Student: The target is a DUF4426 domain-containing protein from unclassified Candidatus Rokubacteria, and its site is a stretch of beta strand with neighbouring loops.

Target sequence: MRWLLVSTLVGLAACAGPSRMVRPADFPFHATDHPFFDVHWRLERNAERVLAVGLVEAARQAGIAGVTLELRGVDSSGRVVSRSLGTTYGAPLLFLGETRPFTVRLRPAGQEQRFELRVWSFRWEFGKGGRDGGR

Starting minibinder, 64 residues: MKIWKYDVVVSIFNSDGNLLARAKLIYESVELLTEDEVKQKVHVKAKFLLPDGFSHTVEAERLN

Here is the predicted structure of the unmutated complex.
């Protein structure tokens, strides 16, 4: 008689369900100079990769989707020596006050003294009645 | 009834003229419009939505 281990942890389903979600205040870095978004993020580094992990917040505008961020590596003279793009996950349309997570991965060139993150592009879904773009 | 679709990019600049972001959208119309007509319609909306101190440009391309 063989035992089937049905001990799959319910924790995987519950990983998205603690009573508190990750919030903007949980991140050390904030960018609030964009007319529509606030961006809240941290850096995670190892020898091979730099990750910008965070939230885009639809702070001042609804009807925004698919926010793309640029992570840039800057050398000691202020020159951009590496860059990468990443797009937010989750439901594409953000309502006012909502957040969407992102991870932007970058392979460093090796000369970077610091890393900067900015909004690169976004989809604007104003005035069209909510039809999904592209299909 | 045919729906005409346009790929639109709105470039957004701060008061110093630095590019901050590109807003992308698909503009849809039941009338066939020129690209300049679509740019003007999107320009009016973007001007209304952008706070003072920001400027923008609009590019449009018909998809179908």
């Amino acid at each position: 008689m063989r035992w089937l281990l049905v001990s799959t942890l319910v924790g995987l389903a519950a990983c998205a369900g603690p009573s508190r979600m990750v919030r903007p205040a949980d991140f050390p870095f904030h960018a609030t100079d964009h007319p529509f978004f606030d961006v809240h993020w941290r850096l995670e580094r190892n020898a091979e990769r730099v990750l910008a992990v965070g939230l885009v917040e639809a702070a001042r505008q609804a009807g925004i989707a698919g926010v793309t961020l640029e992570l840039r590596g800057v050398d000691s003279s202020g020159r951009v020596v590496s860059r990468s793009l990443g797009t937010t996950y989750g439901a594409p349309l953000l309502f006012l006050g909502e957040t969407r997570p992102f991870t932007v991965r970058l392979r460093p060139a090796g000369q970077e003294q610091r890393f900067e993150l900015r909004v690169w592009s976004f989809r604007w879904e104003f005035g069209k009645g909510g039809r999904d773009g592209g299909r | 009834m045919k729906i005409w679709k346009y790929d639109v990019v709105v470039s957004i600049f701060n008061s110093d003229g630095n590019l901050l972001a590109r807003a992308k959208l698909i503009y849809e119309s039941v009338e066939l419009l020129t690209e300049d007509e679509v740019k003007q319609k999107v320009h009016v909306k973007a001007k209304f939505l952008l706070p003072d101190g920001f400027s923008h440009t609009v590019e449009a391309e018909r998809l179908n």

Which residues make up the site?

Tutor: Mainly the target's strand from Arg118 to Trp124, and loop residues including His34, Pro35, Phe36, Gln61 and Phe126. Every structure and effect on binding here is computed by a model, not measured.

Student: What does R22K, in the binder's second strand, do?

Tutor: Predicted binding is unchanged, so the start remains the current lead. The model cannot place the starting design reliably. Lys22 does form backbone hydrogen bonds with target Trp120 and Phe122, but that pairing brings no clear advantage.

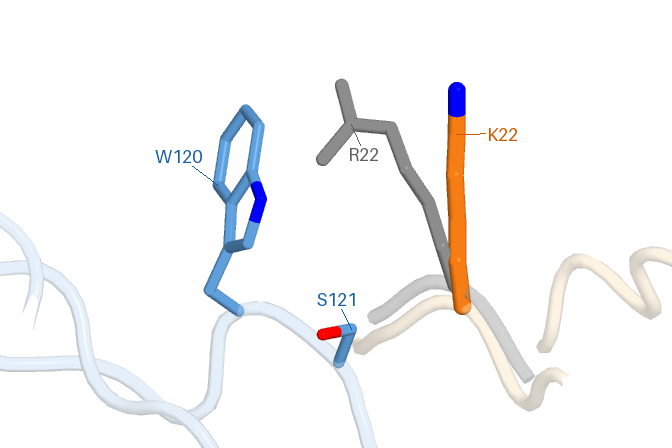
R22K beside target Trp120 and Ser121, with the old side chain gray, the new one orange and target residues blue. Here and below, any dashes link polar atoms that lie close in one sampled model; only those that persist from model to model count as bonds in the text.

Student: And K24R with E28K, further along that strand?

Tutor: Computed binding stays level. One substitution keeps a positive charge and the other reverses a negative one, but the binder still has no dependable placement.

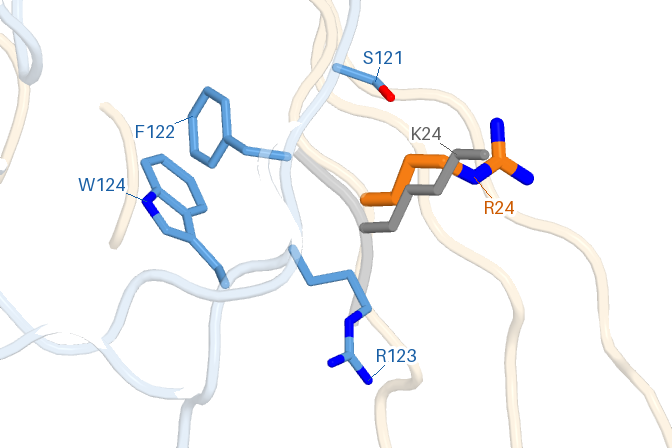
K24R with target Ser121, Phe122, Arg123 and Trp124.

Student: What about R22S?

Tutor: It scores about the same. Trading long, charged arginine for small, polar serine leaves the pose uncertain.

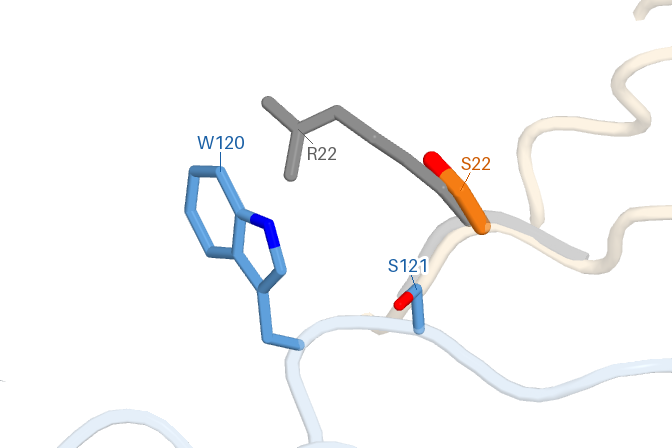
R22S with target Trp120 and Ser121.

Student: How does K24H fare?

Tutor: By the model, it is no more likely to bind. The mostly neutral histidine ring yields no trustworthy contacts to interpret.

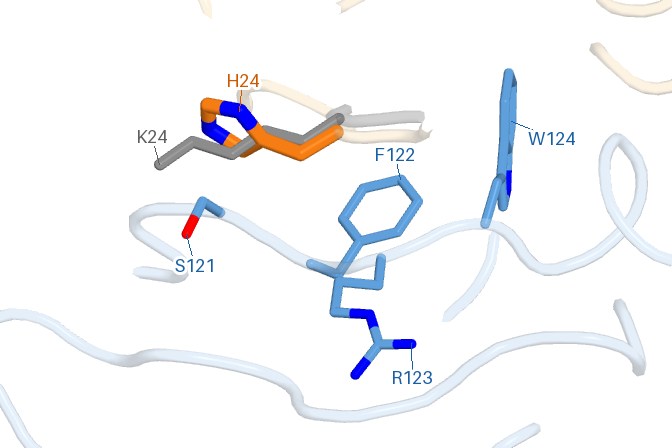
K24H near target Ser121, Phe122, Arg123 and Trp124.

Student: And reversing that charge with K24E?

Tutor: Predicted binding is again unchanged. Glutamate might seem a partner for target Arg123, but no settled pose supports that idea.

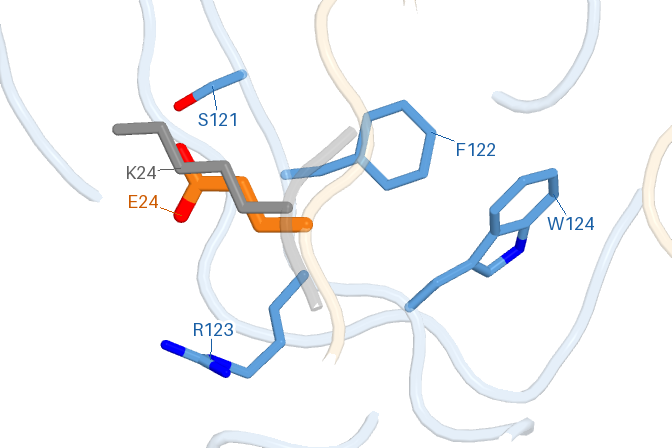
K24E beside target Ser121 through Trp124.

Student: What happens with K24M?

Tutor: It roughly ties with the start, which stays the current lead. Unlike the unplaced lysine, Met24 rests against target Ser121 and pairs its backbone with Phe122 and Trp124. These contacts don't explain the lack of gain.

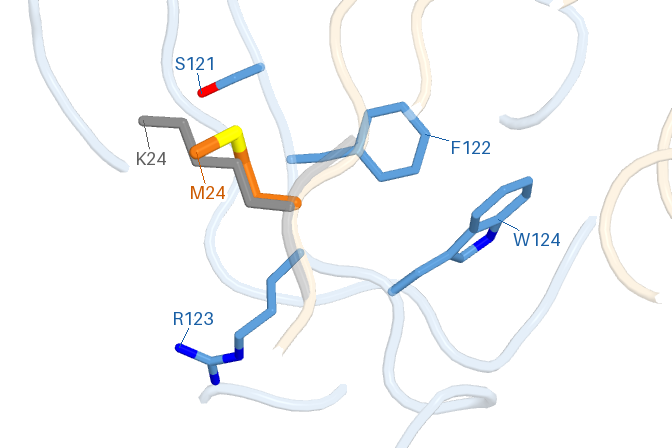
K24M with target Ser121 through Trp124.

Student: What about S11D, in the first strand, together with R22P?

Tutor: Computed binding goes up, and this mutant becomes the current lead. The binder now has a defined position, with Pro22 against target Ser121 and a backbone hydrogen bond to Phe122. Proline lacks an amide hydrogen, but its carbonyl can still accept a bond. Binder Asp11 makes no lasting target contact, though it could act indirectly, so neither substitution gets sole credit.

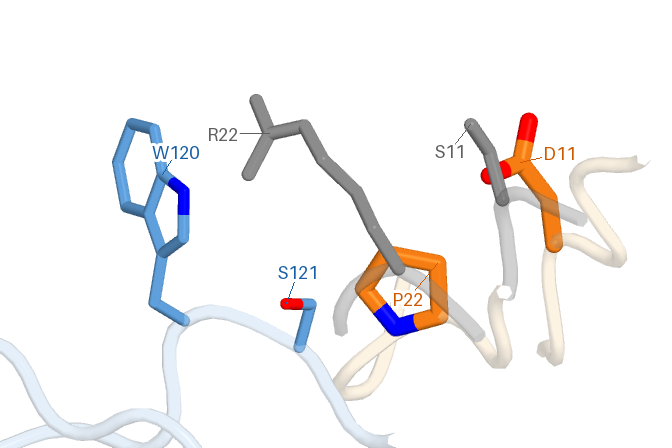
R22P and S11D, with target Trp120 and Ser121.

Student: On that background, what do I12M and A23F do?

Tutor: Predicted binding is sharply reduced, and the pose becomes unreliable. In the current lead, first-strand Ile12 touches target Pro35 and Phe122, while Ala23 sits against target Phe122 and Trp124. Phenylalanine may be too large for alanine's place, though losing the branched isoleucine could also matter.

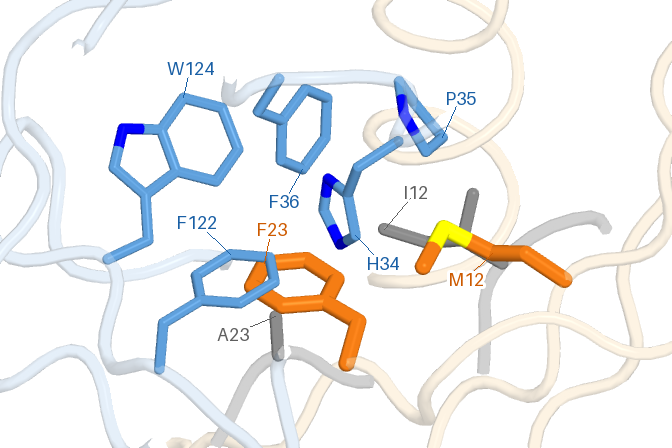
A23F and I12M among target His34, Pro35, Phe36, Phe122 and Trp124.

Student: And E28R with L50Y?

Tutor: That mutant is far inferior by the score and cannot be placed with confidence. Binder Glu28 only grazes target Gly127, Gly129 and Gly130, whereas the binder's loop residue Leu50 nestles against target Pro35 and Phe36. A bulkier tyrosine plausibly spoils that fit, but the charge reversal isn't tested separately.

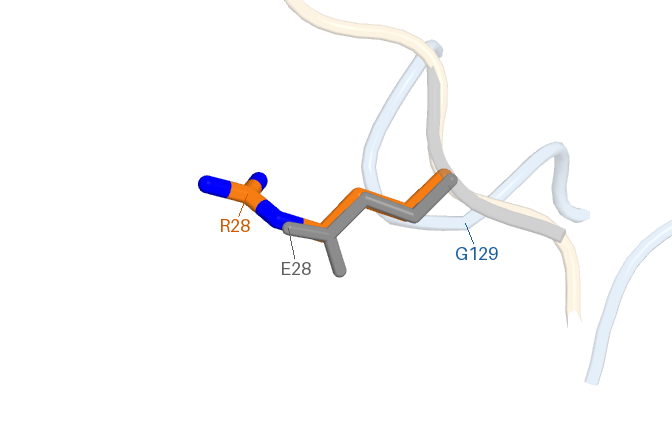
E28R near target Gly129, with the mutant laid onto the earlier design's pose.

Student: How about D16N, P22R and K24L together?

Tutor: Computed binding goes down. Arg22 and Leu24 keep their predecessors' contacts, and Arg22 adds a backbone bond to target Trp120. Binder loop position 16 has no steady contact either way. Elsewhere, binder Ala21 gains contact with target Phe122, but two backbone hydrogen bonds disappear: Ala21 to target His34, and binder Leu49 to target Gln61. Those losses may outweigh the gains.

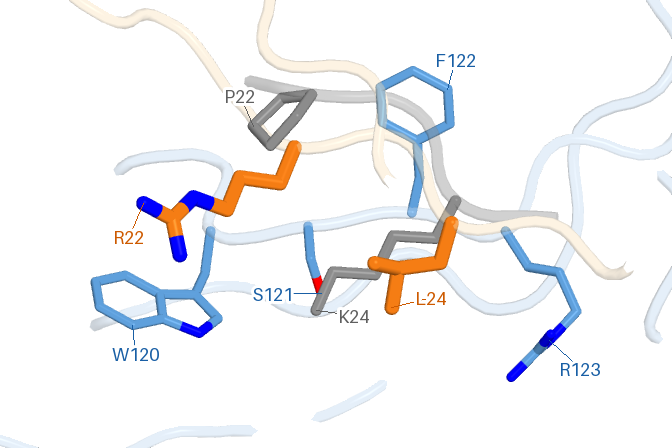
K24L and P22R beside target Trp120 through Arg123.

Student: What comes of I12R, A23L and E28I?

Tutor: The mutant is much less likely to bind, by the model, and loses its defined pose. Arginine puts charge where Ile12 meets the target's nonpolar Pro35 and Phe122, and leucine adds bulk where Ala23 meets target Phe122 and Trp124. Either seems a likelier cause than changing Glu28, which merely brushes the target's glycines.

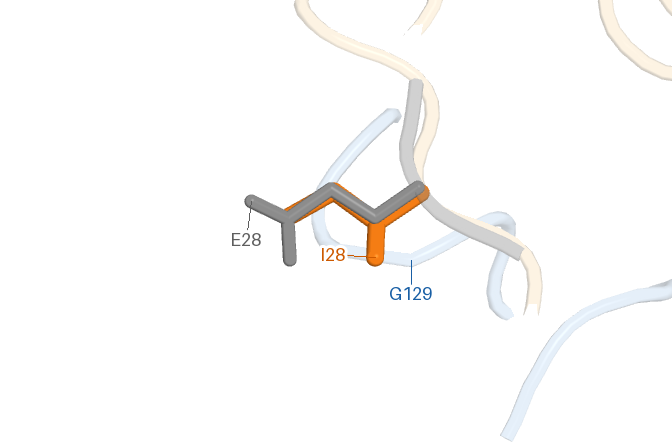
E28I near target Gly129, with the mutant overlaid on the earlier design's pose.

Student: And K24L alone?

Tutor: Predicted binding is improved, making this the current lead. Like lysine, Leu24 touches target Ser121 and pairs with the backbone of Phe122 and Trp124. The new contacts lie elsewhere: binder Leu25 meets target Trp124, and binder Leu49 meets target Phe36 and Gln61. Leucine may seat the strand better in this background, although nonpolar methionine brings no gain in the starting one. The earlier decline with K24L therefore probably involves D16N or P22R.

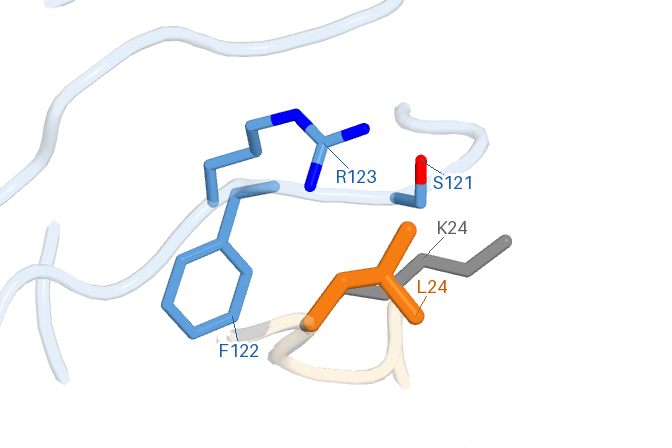
K24L with target Ser121, Phe122 and Arg123.

Student: What do A21S, P22K and the helix substitution E37Q do to that design?

Tutor: The result is superior by the score, and all three are carried forward. Ala21 bonds to target His34 through backbone and touches Val119 and Ser121; Ser21, which brings a hydroxyl, hydrogen-bonds to His34 and still touches Val119. Lys22 restores the amide hydrogen that proline lacks and pairs with both target Trp120 and Phe122. Binder Leu49 gains target Phe126, while binder positions 21, 22 and 24 stop pressing on Ser121. Position 37 has no steady contact before or after. Fuller strand pairing may help, but it also appears with R22K and P22R without a gain, so it cannot be the whole explanation.

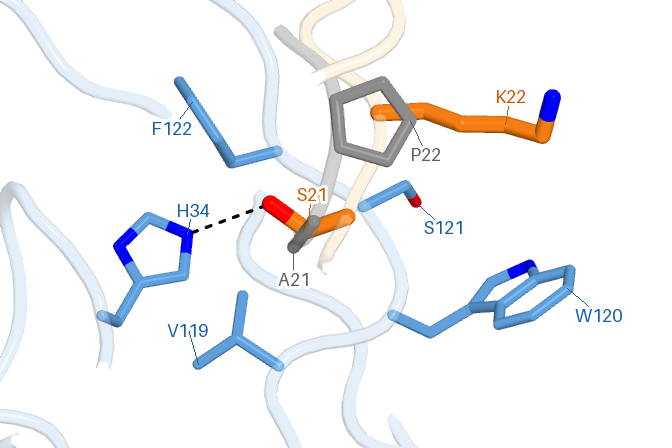
A21S and P22K with target His34 and Val119 through Phe122.

Student: What about K45R, in the helix?

Tutor: Computed binding holds steady, so Lys45 stays. Both side chains lie against target Phe126, and arginine adds a salt bridge to target Asp132. Such a pair may be worth little if water competes for it.

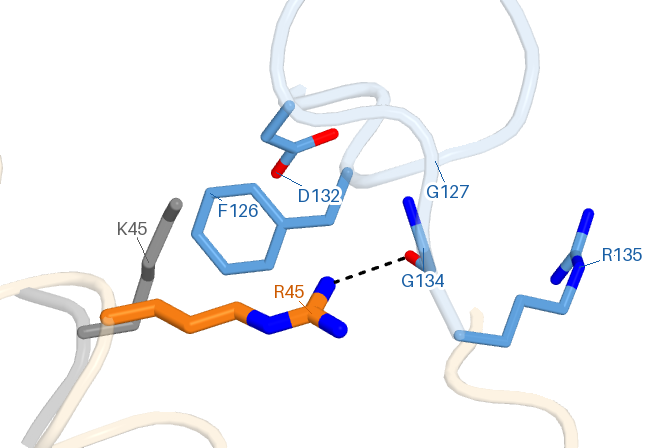
K45R with target Phe126, Gly127, Asp132, Gly134 and Arg135.

Student: And N18D?

Tutor: Predicted binding is unchanged, and the current lead stands. Neither residue at this binder loop position keeps contact with the target, which probably makes the added charge unimportant.

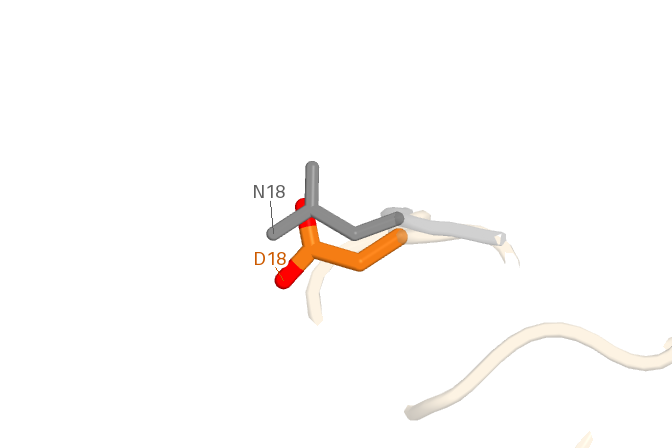
N18D, with no target residue close enough to be drawn.

Student: How does S21L with A46M fare?

Tutor: Computed binding drops steeply, and no reliable pose remains. Leucine lacks the hydroxyl that Ser21 offers near target His34, while methionine needs more room than the helix's Ala46 occupies against target Trp124. Crowding at either position could be responsible.

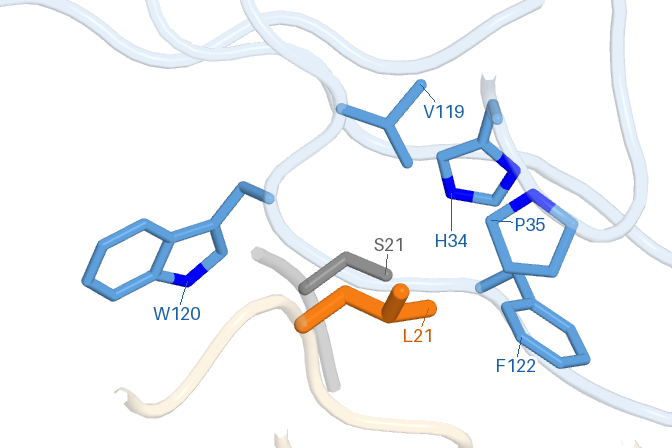
S21L among target His34, Pro35, Val119, Trp120 and Phe122.

Student: Which design comes out best overall?

Tutor: The one carrying S11D, A21S, R22K, K24L and E37Q relative to the start. Its predicted binding is far better, and its interface is modelled with confidence.

Final sequence: MKIWKYDVVVDIFNSDGNLLSKALLIYESVELLTEDQVKQKVHVKAKFLLPDGFSHTVEAERLN

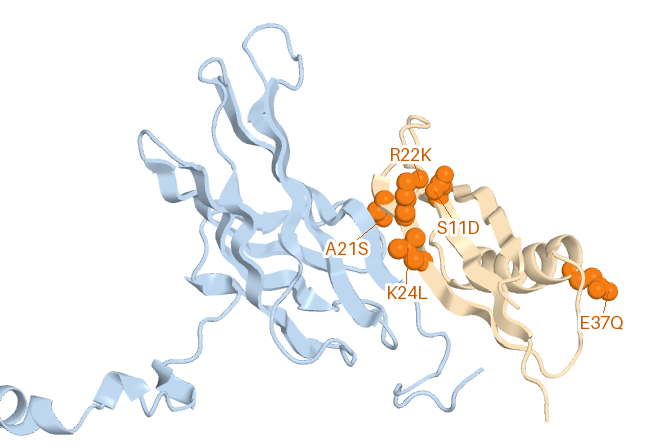
The final complex, with the target pale blue, the binder pale orange and side chains that differ from the start as orange spheres.

Student: So what does this target want from a binder?

Tutor: The predictions favor a strand whose backbone at positions 22 and 24 pairs with target Trp120, Phe122 and Trp124. Leucine is preferred to lysine at 24, and the best combination has lysine at 22 and a small serine at 21, bonding to target His34.

Around that strand, they favor nonpolar packing. Binder Ile12 and Ala23 cover target Phe122, while binder Ala23, Leu25, Ala46 and Leu49 surround target Trp124. Binder Leu25, Val42, Lys45 and Leu49 meet target Phe126, and binder Leu50, Pro51 and Phe54 gather at target Pro35.

They appear to disfavor bulk at binder positions 21, 23 and 46, and replacing Ile12 or Leu50, although each warning comes from combined substitutions. An extra peripheral charge or salt bridge brings no predicted gain, so the priority is a paired strand with small, snug side chains facing the target's aromatic rings.